Scientist: How does a binder grip a surface made largely of β-strands, where charged side chains, greasy patches and backbone groups sit side by side? That is the problem posed by this thioesterase family protein from Gemmatimonadetes.

The target sequence is: MAHEFTYTRRVEFADTDAAGVAHFASFFRFMEEAEHAFYRSLGSSAYRIEEDRVEGMPRVSVSCDYLSPVRYDDELAVHIVVREKTAKAIGYEVRFDRLGGAEPVTVARGAMKVVHVTRGHGVRDWTVTELPAALLERIEVAPEPDPGPRHGGAA

The starting nanobody is: QVQLQESGGGLVQPGGSLRLSCAASGFTISNFLLSWVRQAPGEGREWVSVIAGDTGFTYYVDSVKGRFTIARDNVKNTLYLLMDSLKSDDTAVYYCAKIRGGYSLDRLYYWGQGTQVTVSS

Co-folded model of the target and the binder:
């Protein structure tokens, strides 16, 4: 059962504004990249064309709080944690860390909620439907965090 | 439960080599950012090396570049630090660390117990 994932990527020129700082909107793309990488790590995908249907995982809400800037060429880690799961939806907390210094530095915090949708081939409208069995079976809501610094290596 | 167990430390002469291991359980190491962090007596923690999952990103602090290599064995679910050309300044307790998700700023990492590396002439 999986409840967290870390995705890393470099801040590219196209992600930045005129001052060379990552545009606030770019963080929403970084969240989506992390989410899709998580599904790939489970042998699944956010978008699938099946014999009898098309499936997607659209974002229905997203938020981000910005704590400090990141710049062109910085390496960014995107940590997602599953906080909510229903038959049809997954809710994530997201944390962004800048790498490459003495210690990774948290630069932003966000959240996103996605739903599973399907439509028949040739059908225009999407319907919110149950998550694919692979995701239902393999994704769990994260347990409560460990209390304090007792250990990271004992049962 | 996330567990990290370091091993492979010891006493070595300058110019020597060691391989540190970090056996991980409770998570798949290739899906996360993993680090080697060292702490010498009376000093703060220093991030020595970082490795990321599917991007291939690695980081090495300047003092170890060209001498240390971070690596993973996904079958054994084990992180390694291959240390060559050891110097007295490398003497420290070495920890492996797994980054932690969520909003909490109090606990950003899970840590192992550490393994002592001593480089002395």
């Amino acid at each position: 059962m999986a409840h967290e994932f870390t995705y890393t990527r470099r801040v590219e020129f196209a992600d930045t504004d005129a001052a060379g700082v990552a545009h606030f909107a770019s963080f929403f793309r970084f969240m989506e990249e992390a989410e899709h990488a998580f599904y790939r790590s489970l042998g699944s995908s956010a978008y699938r064309i099946e014999e009898d249907r098309v499936e997607g995982m659209p974002r229905v809400s997203v938020s981000c709080d910005y704590l400090s800037p990141v710049r062109y060429d910085d390496e960014l880690a995107v940590h997602i944690v599953v906080r909510e799961k229903t038959a049809k939806a997954i809710g994530y907390e997201v944390r962004f860390d800048r790498l490459g210094g003495a210690e990774p530095v948290t630069v932003a915090r966000g959240a996103m909620k996605v739903v599973h949708v399907t439509r028949g081939h040739g059908v225009r409208d999407w319907t919110v439907t149950e998550l694919p069995a692979a995701l239902l079976e393999r994704i769990e809501v994260a347990p409560e965090p460990d209390p304090g610094p007792r250990h990271g290596g004992a049962a | 439960q996330v567990q990290l167990q370091e091993s492979g430390g010891g006493l070595v002469q300058p110019g020597g080599s060691l391989r540190l291991s970090c056996a991980a359980s409770g998570f798949t190491i290739s899906n996360f950012l993993l680090s080697w962090v060292r702490q010498a007596p009376g000093e703060g923690r220093e991030w020595v090396s970082v490795i990321a999952g599917d991007t291939g990103f690695t980081y090495y602090v300047d003092s170890v570049k060209g001498r240390f290599t971070i690596a993973r064995d996904n079958v054994k679910n084990t992180l390694y630090l291959l240390m060559d050309s050891l110097k007295s300044d490398d003497t420290a307790v070495y920890y492996c660390a797994k980054i932690r998700g969520g909003y909490s700023l109090d606990r950003l990492y899970y840590w192992g117990q550490g393994t002592q590396v001593t480089v002395s002439s």

Colleague: In general, it has to cover the nonpolar parts while finding partners for any polar groups it buries. The structures and binding effects here all come from computation, and none is measured. Numbering runs sequentially along each chain, without an antibody scheme.

At the start, the nanobody's CDR1 lies against target Glu4, Phe5 and Thr6, and CDR2 reaches target Thr8 and Glu75. CDR3 spreads across target His79, Glu93 and Arg95, while framework Trp47 rests on a neighbouring target loop.

Scientist: What does the first step, Asp106 to Pro in CDR3, do?

Colleague: The modelled interaction gets stronger, so this becomes the baseline on which the next change is made. Neither residue has a steady target contact, though binder Leu33 gains packing on target His79. Proline restricts the backbone and removes a charge here, so it may help indirectly by shaping the loop.

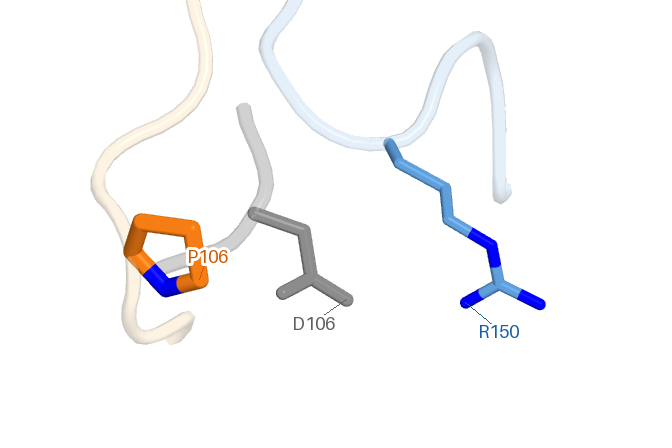
Asp106 to Pro near target Arg150, with the old side chain gray, the new one orange and the target blue. In every panel, a dashed line is a polar contact in that particular model; a bond that most other predictions lack is treated as absent in the text.

Scientist: And Phe57 to Ser in CDR2, together with Tyr103 to Phe in CDR3?

Colleague: That is a better predicted binder, and both changes stay. Phe57 packs against target Glu75 and Leu99, whereas serine offers Glu75 a hydrogen bond, as binder Tyr59 now does too. Hydroxyls are natural partners for a carboxylate. Phe103 keeps the ring's packing on target Glu93 and Arg109 and adds Gly110. The credit cannot be divided between the two.

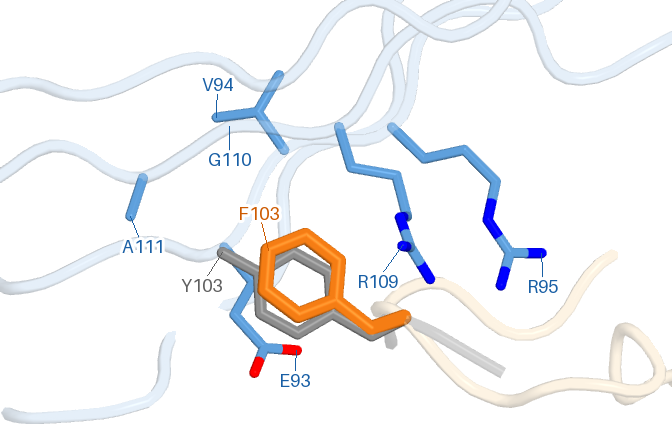
Tyr103 to Phe beside target Glu93, Val94, Arg95, Arg109 and Gly110.

Scientist: What about Ile99 to His, in CDR3?

Colleague: Predicted binding strengthens, and His99 joins the baseline. Isoleucine touches target His79, while the flat histidine ring reaches both His79 and Pro104. The nanobody also shifts, bringing its Phe103 onto target Val94 and breaking its Ser57 hydrogen bond, so the gain may reflect the overall seating.

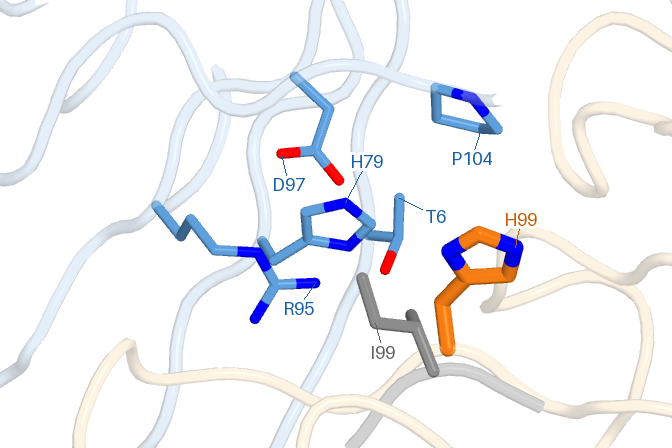
Ile99 to His among target His79, Arg95, Asp97 and Pro104.

Scientist: How does Leu33 to Tyr in CDR1 fare?

Colleague: It makes a far poorer predicted binder, so leucine stays. Leu33 nestles against target His79 and Leu99. The tyrosine variant cannot be placed reliably, so its contacts are unknown, but a longer, rigid ring may simply not fit there.

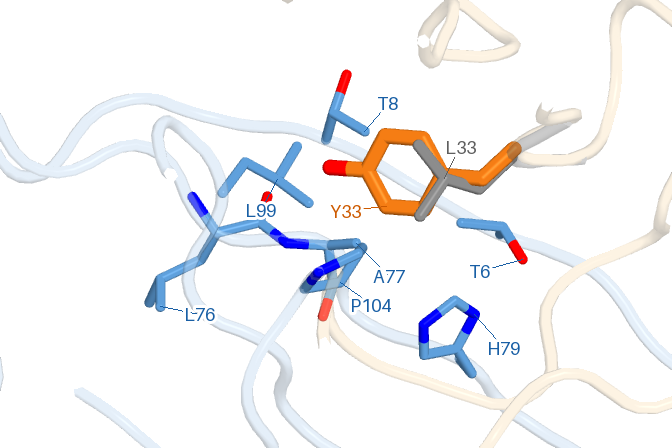
Leu33 to Tyr, overlaid on the earlier pose, with target Thr6, Ala77, His79 and Leu99.

Scientist: Suppose CDR3 takes Leu108 to Val and Tyr109 to Arg.

Colleague: The modelled interaction gets much weaker, and the pair is dropped. In the baseline, Leu108 leans on target Arg95, and Tyr109 only grazes target Glu103. No trustworthy arrangement emerges for the variant. Shortening the leucine or adding positive charge near an arginine-bearing surface could each be responsible.

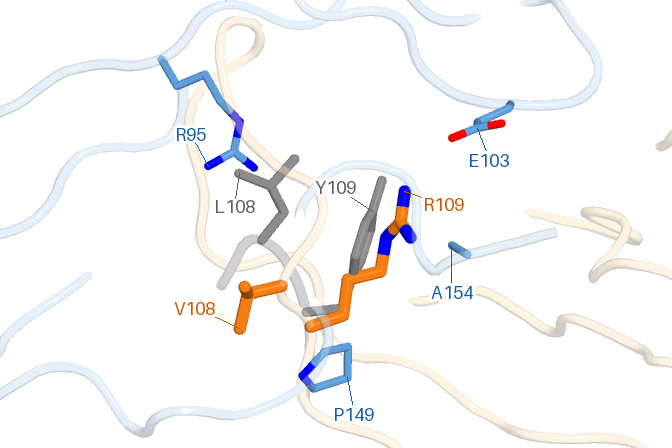
Leu108 to Val and Tyr109 to Arg, overlaid on the earlier pose, with target Arg95, Glu103 and Pro149.

Scientist: What happens with Leu33 to Tyr plus Arg100 to Trp in CDR3?

Colleague: Predicted binding is far weaker, and neither is kept. The baseline has Leu33 on target His79 and Leu99, and a backbone hydrogen bond from Arg100 to target Arg95. The variant's placement is uncertain. Since Tyr33 alone is already so damaging, this says little about tryptophan.

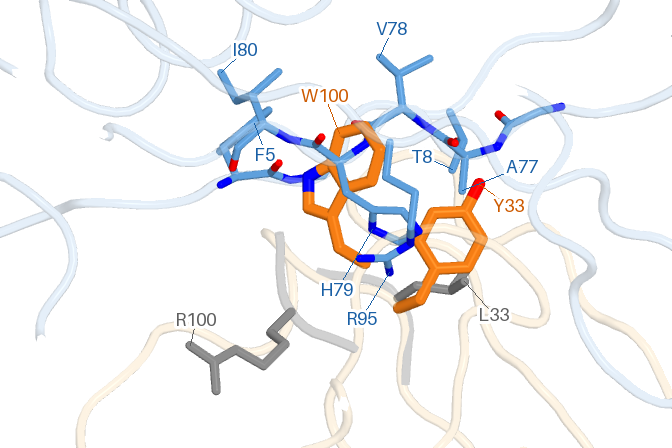
Leu33 to Tyr and Arg100 to Trp, overlaid on the earlier pose, with target Phe5, Thr6, His79 and Arg95.

Scientist: And Phe32 to Asn in CDR1, with Gly102 to Leu in CDR3?

Colleague: The result is a much poorer predicted binder, so the baseline stands. Phe32's packing on target Glu4 and Phe5 disappears, as does Gly102's backbone hydrogen bond to target Arg95. Neither replacement finds a lasting partner, and the nanobody shifts, shedding further CDR1 and CDR2 contacts. Either change could be the cause.

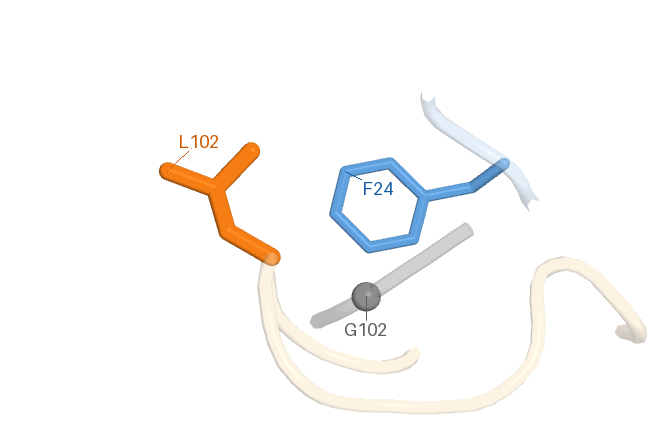
Gly102 to Leu, with the old binder overlaid on the new pose, near target Phe24.

Scientist: What does Phe32 to Tyr do?

Colleague: It weakens the modelled interaction sharply and is discarded. Tyrosine still packs on target Glu4 and adds a hydrogen bond to its backbone, but no longer touches target Phe5. Those contacts don't explain so large a drop, though they show that an extra hydrogen bond guarantees nothing.

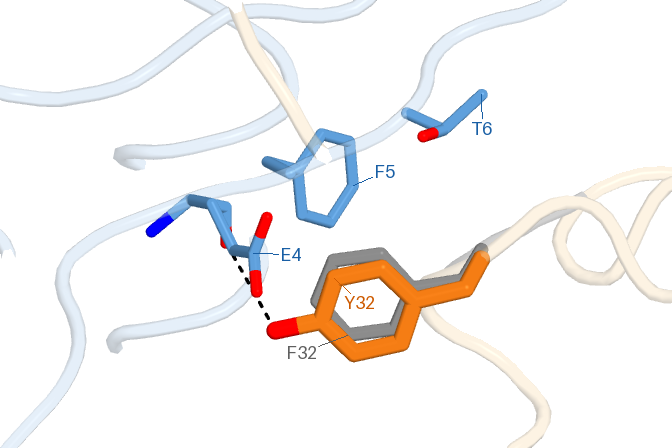
Phe32 to Tyr beside target Glu4, Phe5 and Thr6.

Scientist: How about Gly102 to Ser and Pro106 to Tyr, both in CDR3?

Colleague: Together they give a poorer predicted binder and are left behind. Ser102 retains the backbone hydrogen bond to target Arg95, and position 106 still has no regular partner. The cost might lie in loop shape, since glycine and proline both have unusual backbone preferences, but this step cannot separate them.

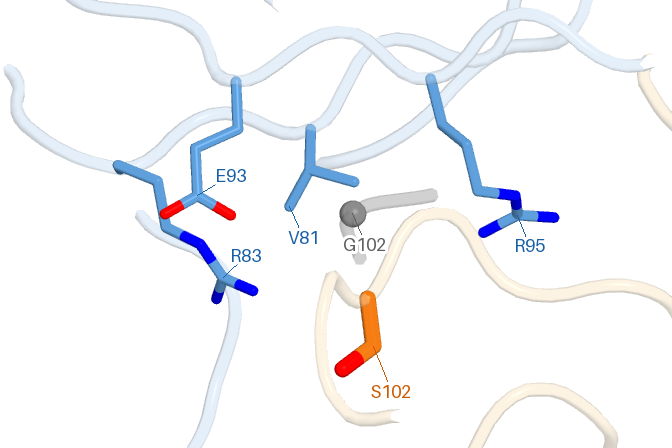
Gly102 to Ser among target Val81, Arg83, Glu93 and Arg95.

Scientist: And Gly102 to Thr by itself?

Colleague: The modelled interaction gets weaker, so glycine remains. The backbone bond to target Arg95 survives, but binder Phe32 loses target Phe5 and binder His99 loses target His79, despite a new hydrogen bond from framework Trp47. A branched side chain here may nudge its surroundings out of place.

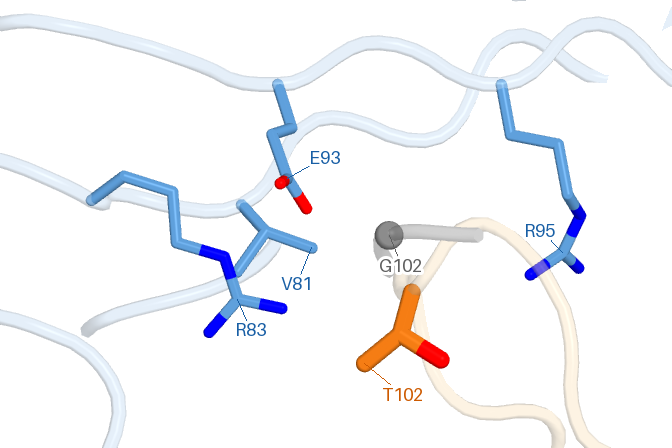
Gly102 to Thr with target Val81, Arg83, Glu93 and Arg95.

Scientist: What comes of Ser104 to Gly with Tyr110 to His, in CDR3?

Colleague: A better predicted binder, which becomes the baseline. Ser104 only brushes target Arg83 and Glu93, Tyr110 hardly reaches target Glu4, and neither replacement holds a contact. Elsewhere, binder Leu33 gains target Thr6 and Ala77, while some packing is lost, including binder Phe32 on target Phe5. The benefit is probably indirect and could come from either change.

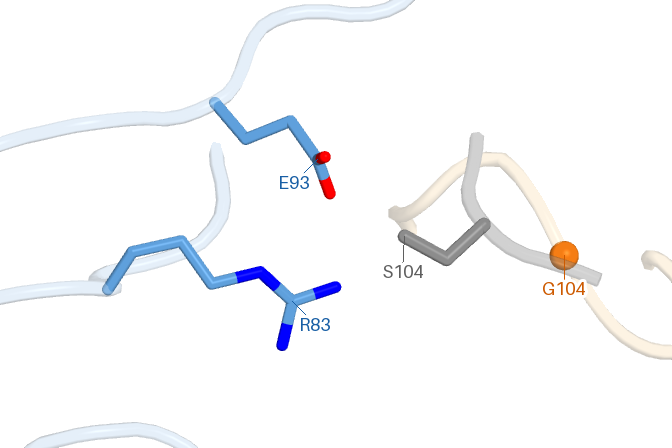
Ser104 to Gly near target Arg83 and Glu93.

Scientist: What about Asp54 to Asn in CDR2?

Colleague: Predicted binding is about the same, and Asp54 stays. Both residues pack on target Thr8 and hydrogen-bond to its side chain and backbone. Asparagine also touches target Tyr7, without evident benefit. This suggests that the position has no particular need for a negative charge.

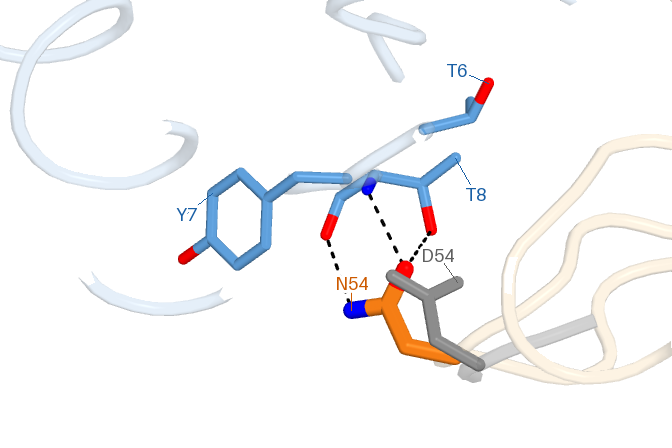
Asp54 to Asn beside target Thr6, Tyr7 and Thr8.

Scientist: And Phe103 to Ser in CDR3?

Colleague: The modelled interaction weakens, so phenylalanine is retained. Its ring covers target Glu93, Val94, Arg95 and Arg109, whereas serine reaches only Arg109. Glutamate and arginine have nonpolar stretches behind their charged tips, which probably form a platform that a small polar residue cannot cover.

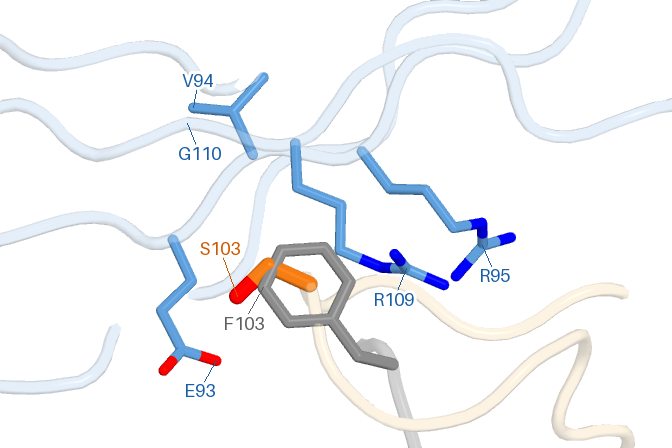
Phe103 to Ser against target Glu93, Val94, Arg95, Arg109 and Gly110.

Scientist: How does Gly102 to Ala compare with the baseline?

Colleague: It is a poorer predicted binder and is set aside. Alanine skims target Val81, Arg83, Glu93 and Arg95 without making glycine's backbone bond to Arg95, and binder Gly101 loses its bond to target Glu4. Taken with threonine, this suggests the loop needs glycine's small size or backbone freedom here.

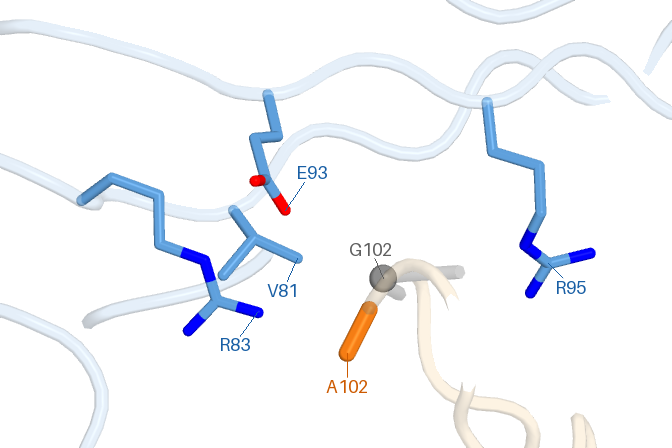
Gly102 to Ala among target Val81, Arg83, Glu93 and Arg95.

Scientist: What does Arg107 to Asp do in CDR3?

Colleague: The modelled interaction hardly changes, and the baseline keeps arginine. Its hydrogen bond to target Thr106 gives way to a glancing contact between aspartate and target Pro147, while binder Phe32 regains target Phe5. Neither that bond nor the positive charge appears essential.

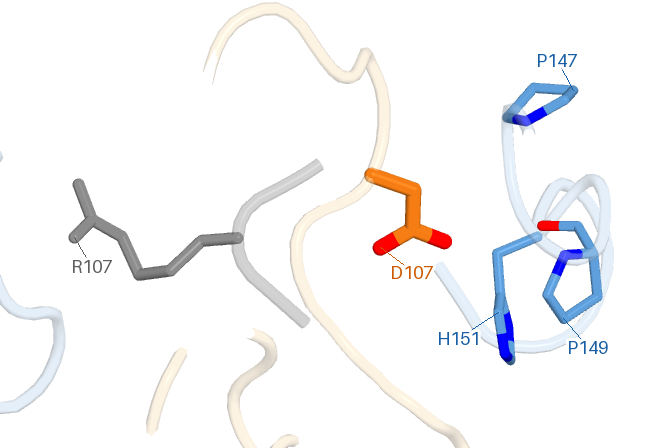
Arg107 to Asp, with the old binder overlaid on the new pose, near target Pro147, Pro149 and His151.

Scientist: And Arg107 to Tyr?

Colleague: That makes a far poorer predicted binder, so arginine again stays. Tyrosine exchanges the bond to target Thr106 for packing on target Pro145, and binder Leu33 loses target Thr6 and Ala77. Aspartate gives up the same bond harmlessly, so a likelier explanation is that the ring disturbs how the nanobody sits.

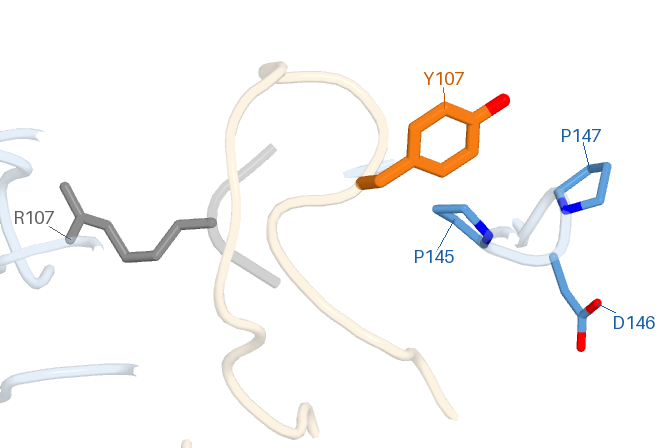
Arg107 to Tyr, with the old binder overlaid on the new pose, near target Pro145, Asp146 and Pro147.

Scientist: What about Gly101 to Leu with Phe103 to Tyr, both in CDR3?

Colleague: Predicted binding gets weaker, and neither is adopted. Leu101 packs on target His79, Val81 and Arg95 in place of glycine's backbone bond to target Glu4. Tyr103 leaves the ring's usual platform for target Glu144 and Pro145. In the shifted pose, binder Arg100 and Gly102 lose their backbone bonds to target Arg95, and the new bonds that form apparently don't compensate. Neither change can be blamed alone.

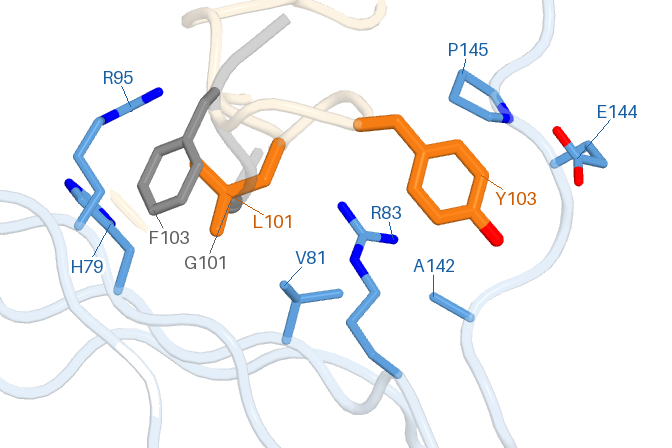
Gly101 to Leu and Phe103 to Tyr with target His79, Val81, Arg95, Glu144 and Pro145.

Scientist: Which design comes out best overall?

Colleague: The one carrying Phe57 to Ser, Ile99 to His, Tyr103 to Phe, Ser104 to Gly, Asp106 to Pro and Tyr110 to His. It is a far better predicted binder than the start, and its interface is modelled with confidence.

Its sequence is: QVQLQESGGGLVQPGGSLRLSCAASGFTISNFLLSWVRQAPGEGREWVSVIAGDTGSTYYVDSVKGRFTIARDNVKNTLYLLMDSLKSDDTAVYYCAKHRGGFGLPRLYHWGQGTQVTVSS

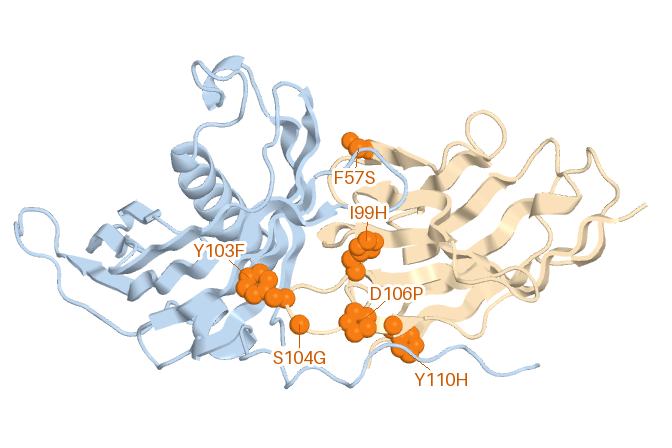
The whole final complex, with the target pale blue, the binder pale orange and the side chains that differ from the start as orange spheres.

Scientist: So what does this target want from a binder?

Colleague: The predictions favor a CDR3 that brings its backbone close, with Arg100 and Gly102 bonding to target Arg95 and Gly101 to target Glu4. Glycine is preferred at 102, and phenylalanine at 103 to cover the patch around target Glu93 and Arg109. Histidine suits 99, against target Pro104. Proline at 106 helps without a steady contact, as do Gly104 and His110 as a pair.

In CDR1, they favor phenylalanine at 32 and a compact hydrophobic leucine at 33, against target His79 and Leu99. CDR2 offers polar partners: aspartate or asparagine at 54 for target Thr8, and the hydroxyls of Ser57 and Tyr59 for target Glu75. Binder Asn31 bonds to the backbone of target Thr6, Lys98 forms a salt bridge with target Glu4, and Trp47 packs on target Ala102 and Glu103, though no step tests those three.

The predictions argue against tyrosine at binder positions 32, 33 or 107, a side chain at 102, serine at 103, and Val108 combined with Arg109. They tend to reward changes that preserve CDR3's backbone bonds and Leu33's packing, while an extra contact elsewhere often brings no gain.